Target, the UPF0235 protein ENK33_02640 from a Desulfobacterales bacterium: MRRLISALPETKKRMSEHPLLAQGCLTPGRDGVLINIYVQPRASRDAFAGIHGESLKLAVTTPPIDGKANERVIKILAKLFHISKSSIILTHGRQSRHKRLLLSGLSLDDVLPVLSKAIN

Starting nanobody: QVQLQESGGGLVQAGGSLRLSCAASGSDASLNVVGWYRQAPGKQRELLASIFSDGSSRYADSVKDRFTISRDNAKNTVYLQINSLKPEDTAVYYCNSLNPRSLSDADDYWGQGTQVTVSS

Residues are numbered sequentially along each chain, not by an antibody scheme. The site centres on the target's helical Lys79, Leu80 and Phe81 and the loop residue His82. The nanobody's CDR2 faces target Leu106, Asp109 and Asp110, while CDR3 reaches from target Val114 and Lys117 to Ala47 and Phe48. All structures and binding outcomes here come from computation, not experiment.

## Candidate 1: S56H and R101N

Together, S56H and R101N are predicted to impair binding severely. In the starting nanobody, Ser56 hydrogen-bonds to target Asp110, and Arg101 to the backbone of target Asn120. The variant cannot be placed reliably on the target. A bulkier histidine or shorter asparagine could break these bonds, but their effects cannot be separated.

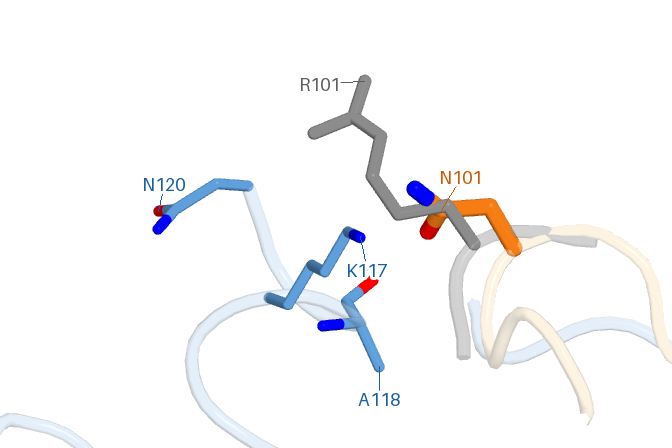
R101N near target Lys117, Ala118 and Asn120, with the old side chain gray, the new one orange and target residues blue. These views use one predicted model apiece and draw its polar contacts as dashes; the text counts only contacts that most of the models share.

## Candidate 2: R58Y

R58Y is predicted to diminish binding sharply. In CDR2, Arg58 forms a salt bridge with target Asp110, hydrogen-bonds to the target's Gly105 backbone and lies against its Leu106. No dependable binding geometry emerges with tyrosine, whose rigid, neutral ring probably cannot replace arginine's charge and multiple donors.

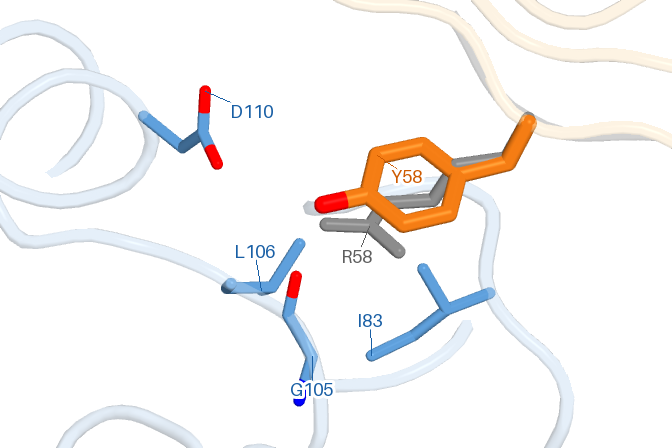
R58Y, overlaid on the earlier pose, near target Ile83, Gly105, Leu106 and Asp110.

## Candidate 3: L103Q

The CDR3 mutation L103Q is predicted to destabilize the complex greatly. Binder Leu103 nestles against target Asp46, Ala47, Phe48 and Ile76, whereas the variant's position is uncertain. This mostly nonpolar patch probably offers little compensation for stripping water from glutamine's amide.

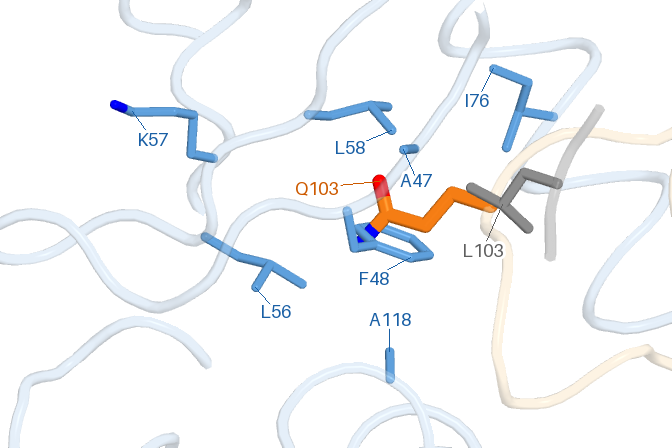
L103Q, overlaid on the earlier pose, near target Ala47, Phe48, Leu58 and Ile76.

## Candidate 4: S56I

With S56I, the mutation is predicted to impair binding heavily. Isoleucine removes the binder hydroxyl that bonds to target Asp110, and no convincing complex results. Like the earlier histidine, it is larger than serine, suggesting that this position needs a small donor. The starting nanobody remains the best design so far.

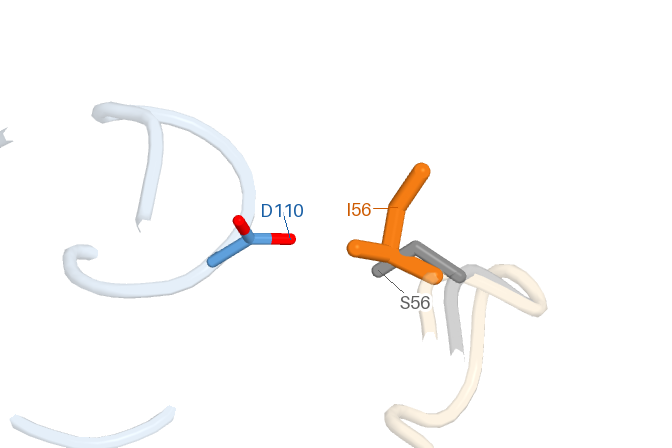
S56I beside target Asp110.

## Candidate 5: S97T and L103E

Pairing S97T with L103E is predicted to diminish binding drastically. Binder Ser97 only grazes target His82, while Leu103 occupies the patch around target Phe48. The variant has no reliable placement. Burying glutamate's charge is the likelier problem, given the glutamine result, although threonine may contribute.

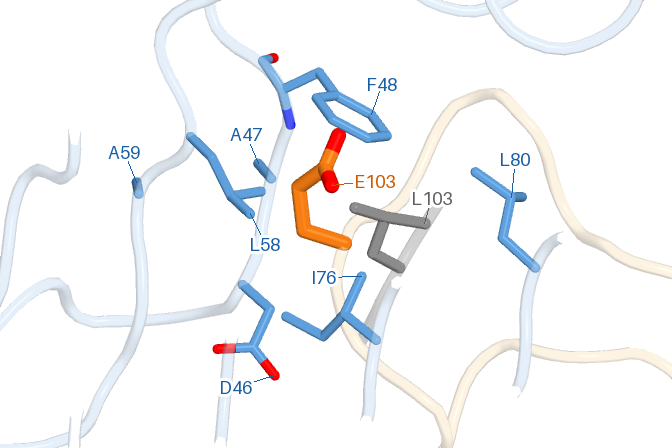
L103E, overlaid on the earlier pose, near target Ala47, Phe48, Ile76 and Leu80.

## Candidate 6: V33A

V33A is predicted to stabilize the complex, and is carried forward. In CDR1, valine rests against target Phe81 and His82; alanine instead hydrogen-bonds to His82 through its backbone. Binder Asn32 gains a bond to the target's Pro113 backbone, and binder Pro100 gains contact with target Phe48. Some packing is lost, including binder Leu103 against target Ile76. The smaller side chain may let the loops settle more comfortably.

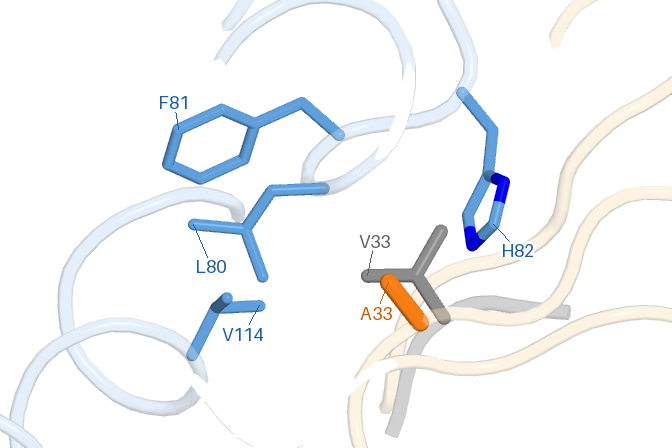
V33A near target Leu80, Phe81, His82 and Val114.

## Candidate 7: L98R

L98R is predicted to boost binding, giving the best design so far. Leucine at this CDR3 position lies against target Lys79 and Leu80. Arginine keeps the Leu80 contact but brings a positive charge near Lys79, so its own contacts do not explain the gain.

Adjustments elsewhere may matter. Binder Leu103 regains target Ile76, and binder Asp105 replaces Asp107 in a salt bridge with target Lys75, although binder Arg101 loses target Ala118.

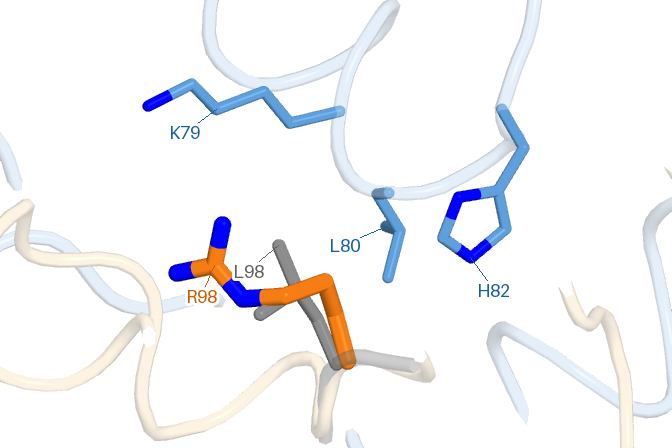
L98R near target Lys79, Leu80 and His82.

## Candidate 8: R98K

Although conservative, R98K is predicted to impair binding, so arginine stays. Lysine retains the contact with target Leu80 and adds packing against target Lys79, while binder Asp54 loses touch with target Asp109. Positive charge alone apparently does not account for arginine's advantage.

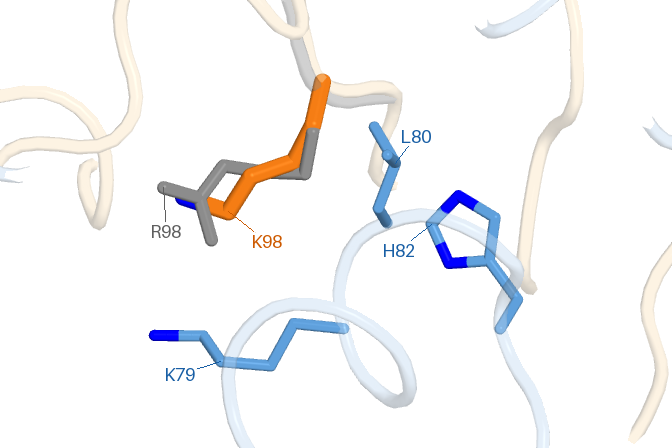
R98K near target Lys79, Leu80 and His82.

## Candidate 9: S104P

S104P is predicted to destabilize the complex. Binder Ser104 only brushes target Asp46 and Arg72, and proline makes no lasting contact. Its neighbours change more: Leu103 leaves target Ile76, and Asp105 loses salt bridges with target Arg72 and Lys75. Proline's constrained backbone may reshape CDR3, at a cost that new packing by binder Arg98 and Arg101 does not offset.

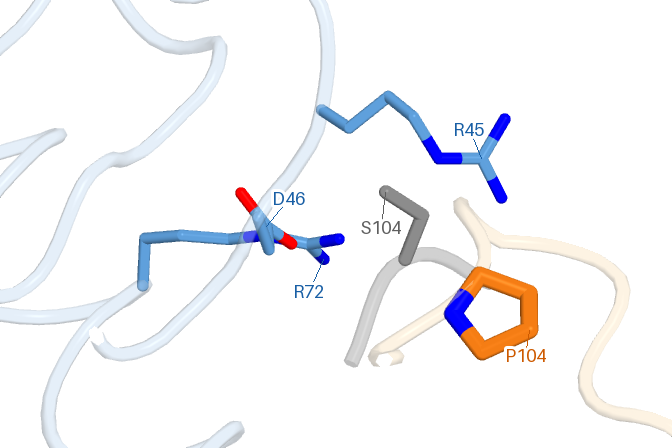
S104P near target Arg45, Asp46 and Arg72.

## Candidate 10: D54N and R98L

Combining D54N with R98L is predicted to leave binding essentially unchanged, and neither mutation is kept. Binder Asp54 sits near the like charges of target Asp109 and Asp110; asparagine instead hydrogen-bonds to the Asp109 backbone and to Asp110. Binder Leu98 again lies against target Lys79 and Leu80. Relief of repulsion at position 54 may balance the loss of arginine.

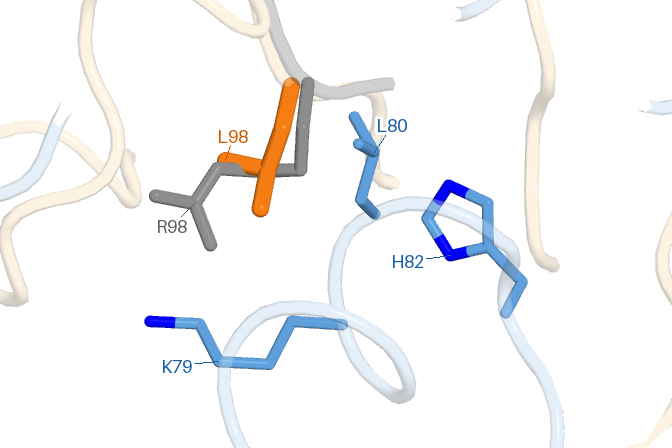
R98L near target Lys79, Leu80 and His82.

## Candidate 11: A33V

The reversion A33V is predicted to diminish binding substantially. In the best design so far, Ala33 only skims target Leu80, His82 and Val114. Valine presses against His82, while binder Phe52 loses target Phe81 and binder Asp54 loses target Asp109. Despite some added CDR3 packing, the branched side chain seems to push CDR2 out of place, consistent with the earlier gain from alanine.

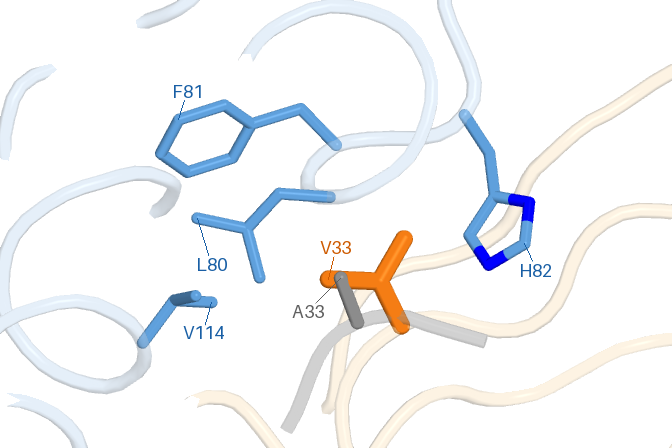
A33V near target Leu80, Phe81, His82 and Val114.

## Candidate 12: N32D and D54S

N32D and D54S together are predicted to improve binding, and both enter the best design so far. Binder Asn32 touches target Val114; aspartate keeps that contact, adds target Pro113 and forms a salt bridge with target Lys117. Binder Ser54 stays against target Asp109 and trades aspartate's repulsion for a hydrogen bond to target Asp110. Both mutations complement the local charge, but neither can be credited alone.

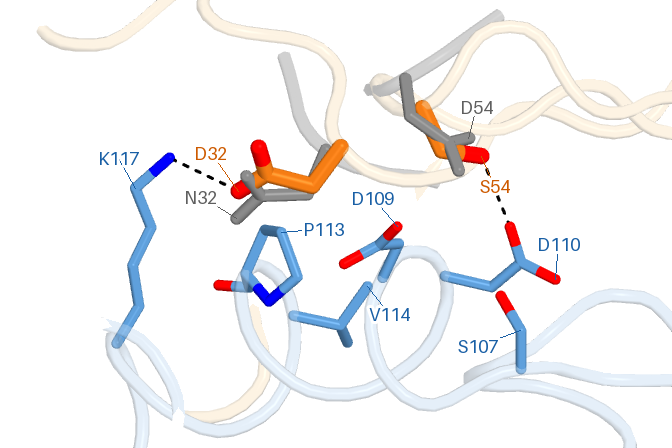
N32D and D54S near target Asp109, Asp110, Pro113, Val114 and Lys117.

## Candidate 13: F52K and P100Q

Introducing F52K and P100Q is predicted to destabilize the complex severely. Binder Phe52 lies against target Phe81, Leu106 and Asp110, and binder Pro100 against target Leu80, Lys117 and Ala118. The variant finds no dependable orientation. Both mutations exchange a nonpolar ring for a flexible polar chain, and either could undermine the packing.

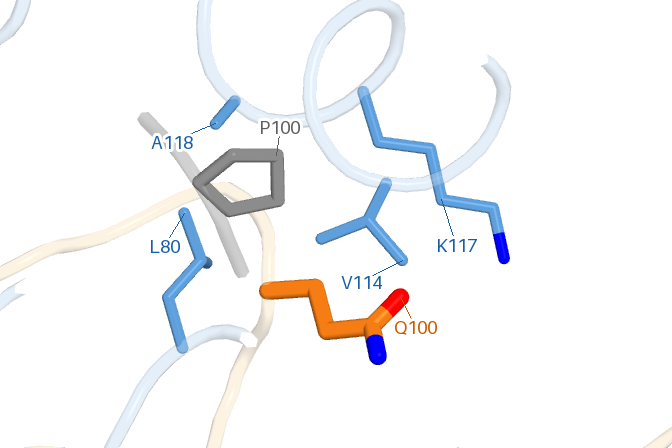
P100Q near target Leu80, Val114, Lys117 and Ala118.

## Candidate 14: G35R and S54A

The G35R and S54A pair is predicted to impair binding greatly. Binder Gly35 makes only glancing contact with target His82, while Ser54 bonds to target Asp110. No credible complex is obtained. Arginine may crowd the centre of the interface, and alanine lacks serine's hydroxyl, but the share of each is unknown.

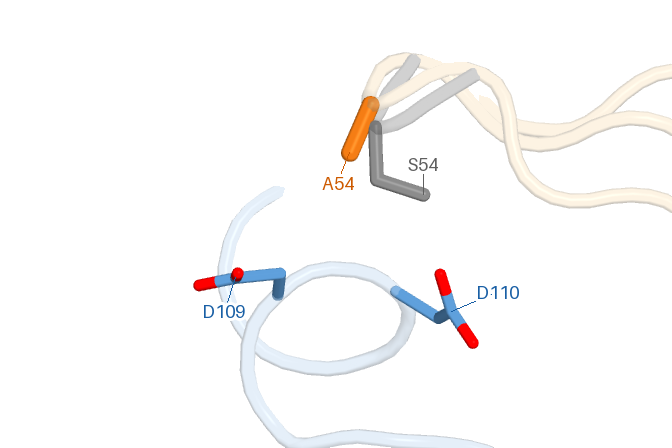
S54A, overlaid on the earlier pose, beside target Asp109 and Asp110.

## Candidate 15: R98D

Despite reversing a charge, R98D is predicted to have little effect on binding, and is not adopted. Aspartate keeps the contact with target Leu80, removes the repulsion with target Lys79 and hydrogen-bonds to target His82. However, binder Asn96 loses its own bond to His82, binder Pro100 leaves target Ala118, and binder Arg101 loses its bond to the target's Lys117 backbone. These changes may cancel out.

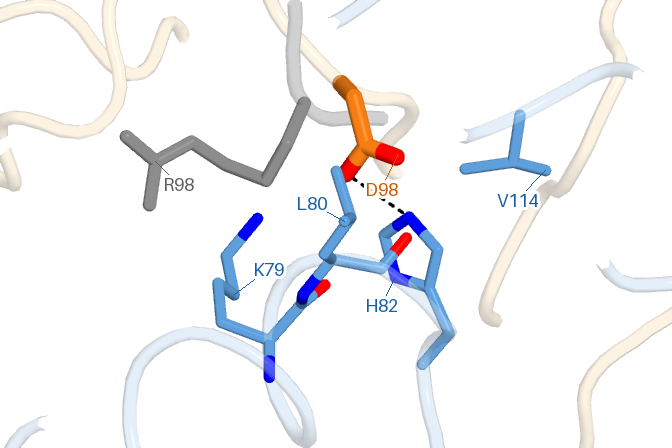
R98D near target Lys79, Leu80, His82 and Val114.

## Candidate 16: S54N and R58K

S54N with R58K is predicted to diminish binding. Binder Asn54 preserves serine's bond to target Asp110 but not its contact with Asp109. Binder Arg58 here touches target Ile83 and bonds to the target backbone at Ser104 and Gly105. Lysine keeps the Gly105 bond and shifts toward target Leu106 and a salt bridge with Asp110.

Elsewhere, binder Ser30 and Asn96 lose their bonds to target Lys117 and His82, respectively. The new salt bridge apparently cannot repay these losses, which could stem from either mutation.

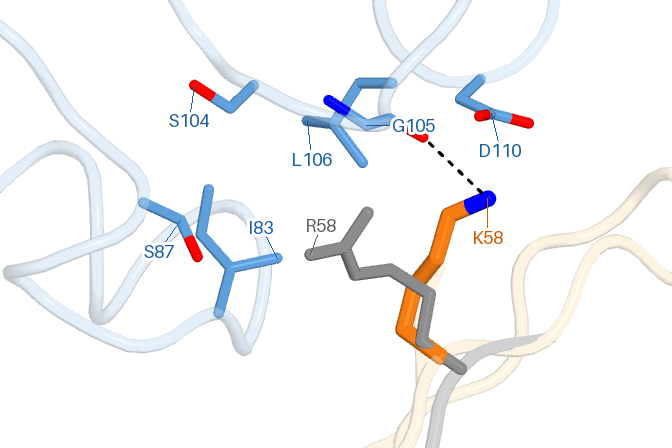
R58K near target Ile83, Ser104, Gly105, Leu106 and Asp110.

## Final design

Candidate 12 is the best overall. It carries N32D, V33A, D54S and L98R, and is predicted to bind far better than the starting nanobody, with a confidently modelled interface.

Final sequence: QVQLQESGGGLVQAGGSLRLSCAASGSDASLDAVGWYRQAPGKQRELLASIFSSGSSRYADSVKDRFTISRDNAKNTVYLQINSLKPEDTAVYYCNSRNPRSLSDADDYWGQGTQVTVSS

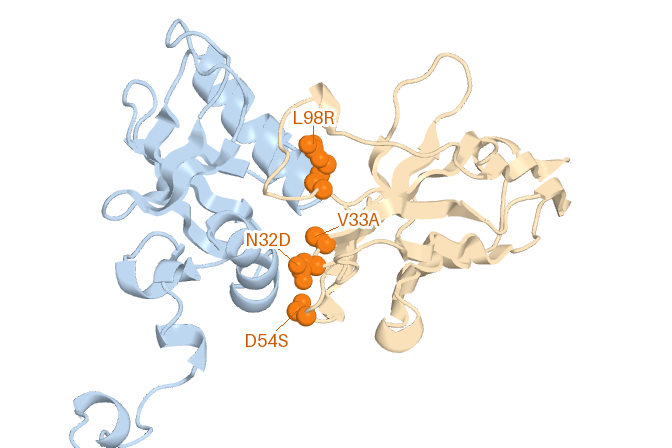
The final complex, with the target pale blue, the binder pale orange and side chains that differ from the start as orange spheres.

## What the target favors

The predictions favor a binder that surrounds target His82 with hydrogen bonds, here from Ala33, Tyr37, Ser50 and Asn96, while keeping position 33 small. Nonpolar packing flanks this centre. Binder Leu103 suits the patch at target Phe48 and Ile76, while Phe52 and Pro100 cover target Phe81 and Leu80, although those two are only tested together.

Near target Asp109 and Asp110, the models favor small, neutral donors at binder positions 54 and 56, with Arg58 reaching the adjacent target backbone. Acidic binder residues suit the basic edges: Asp32 faces target Lys117, and Asp105 and Asp108 pair with target Lys79. Binder position 98 follows no simple charge rule, since arginine and aspartate fare similarly and lysine does worse than arginine.

The predictions argue against valine at binder position 33, bulk at 56, tyrosine at 58, polar side chains at 103 and proline at 104.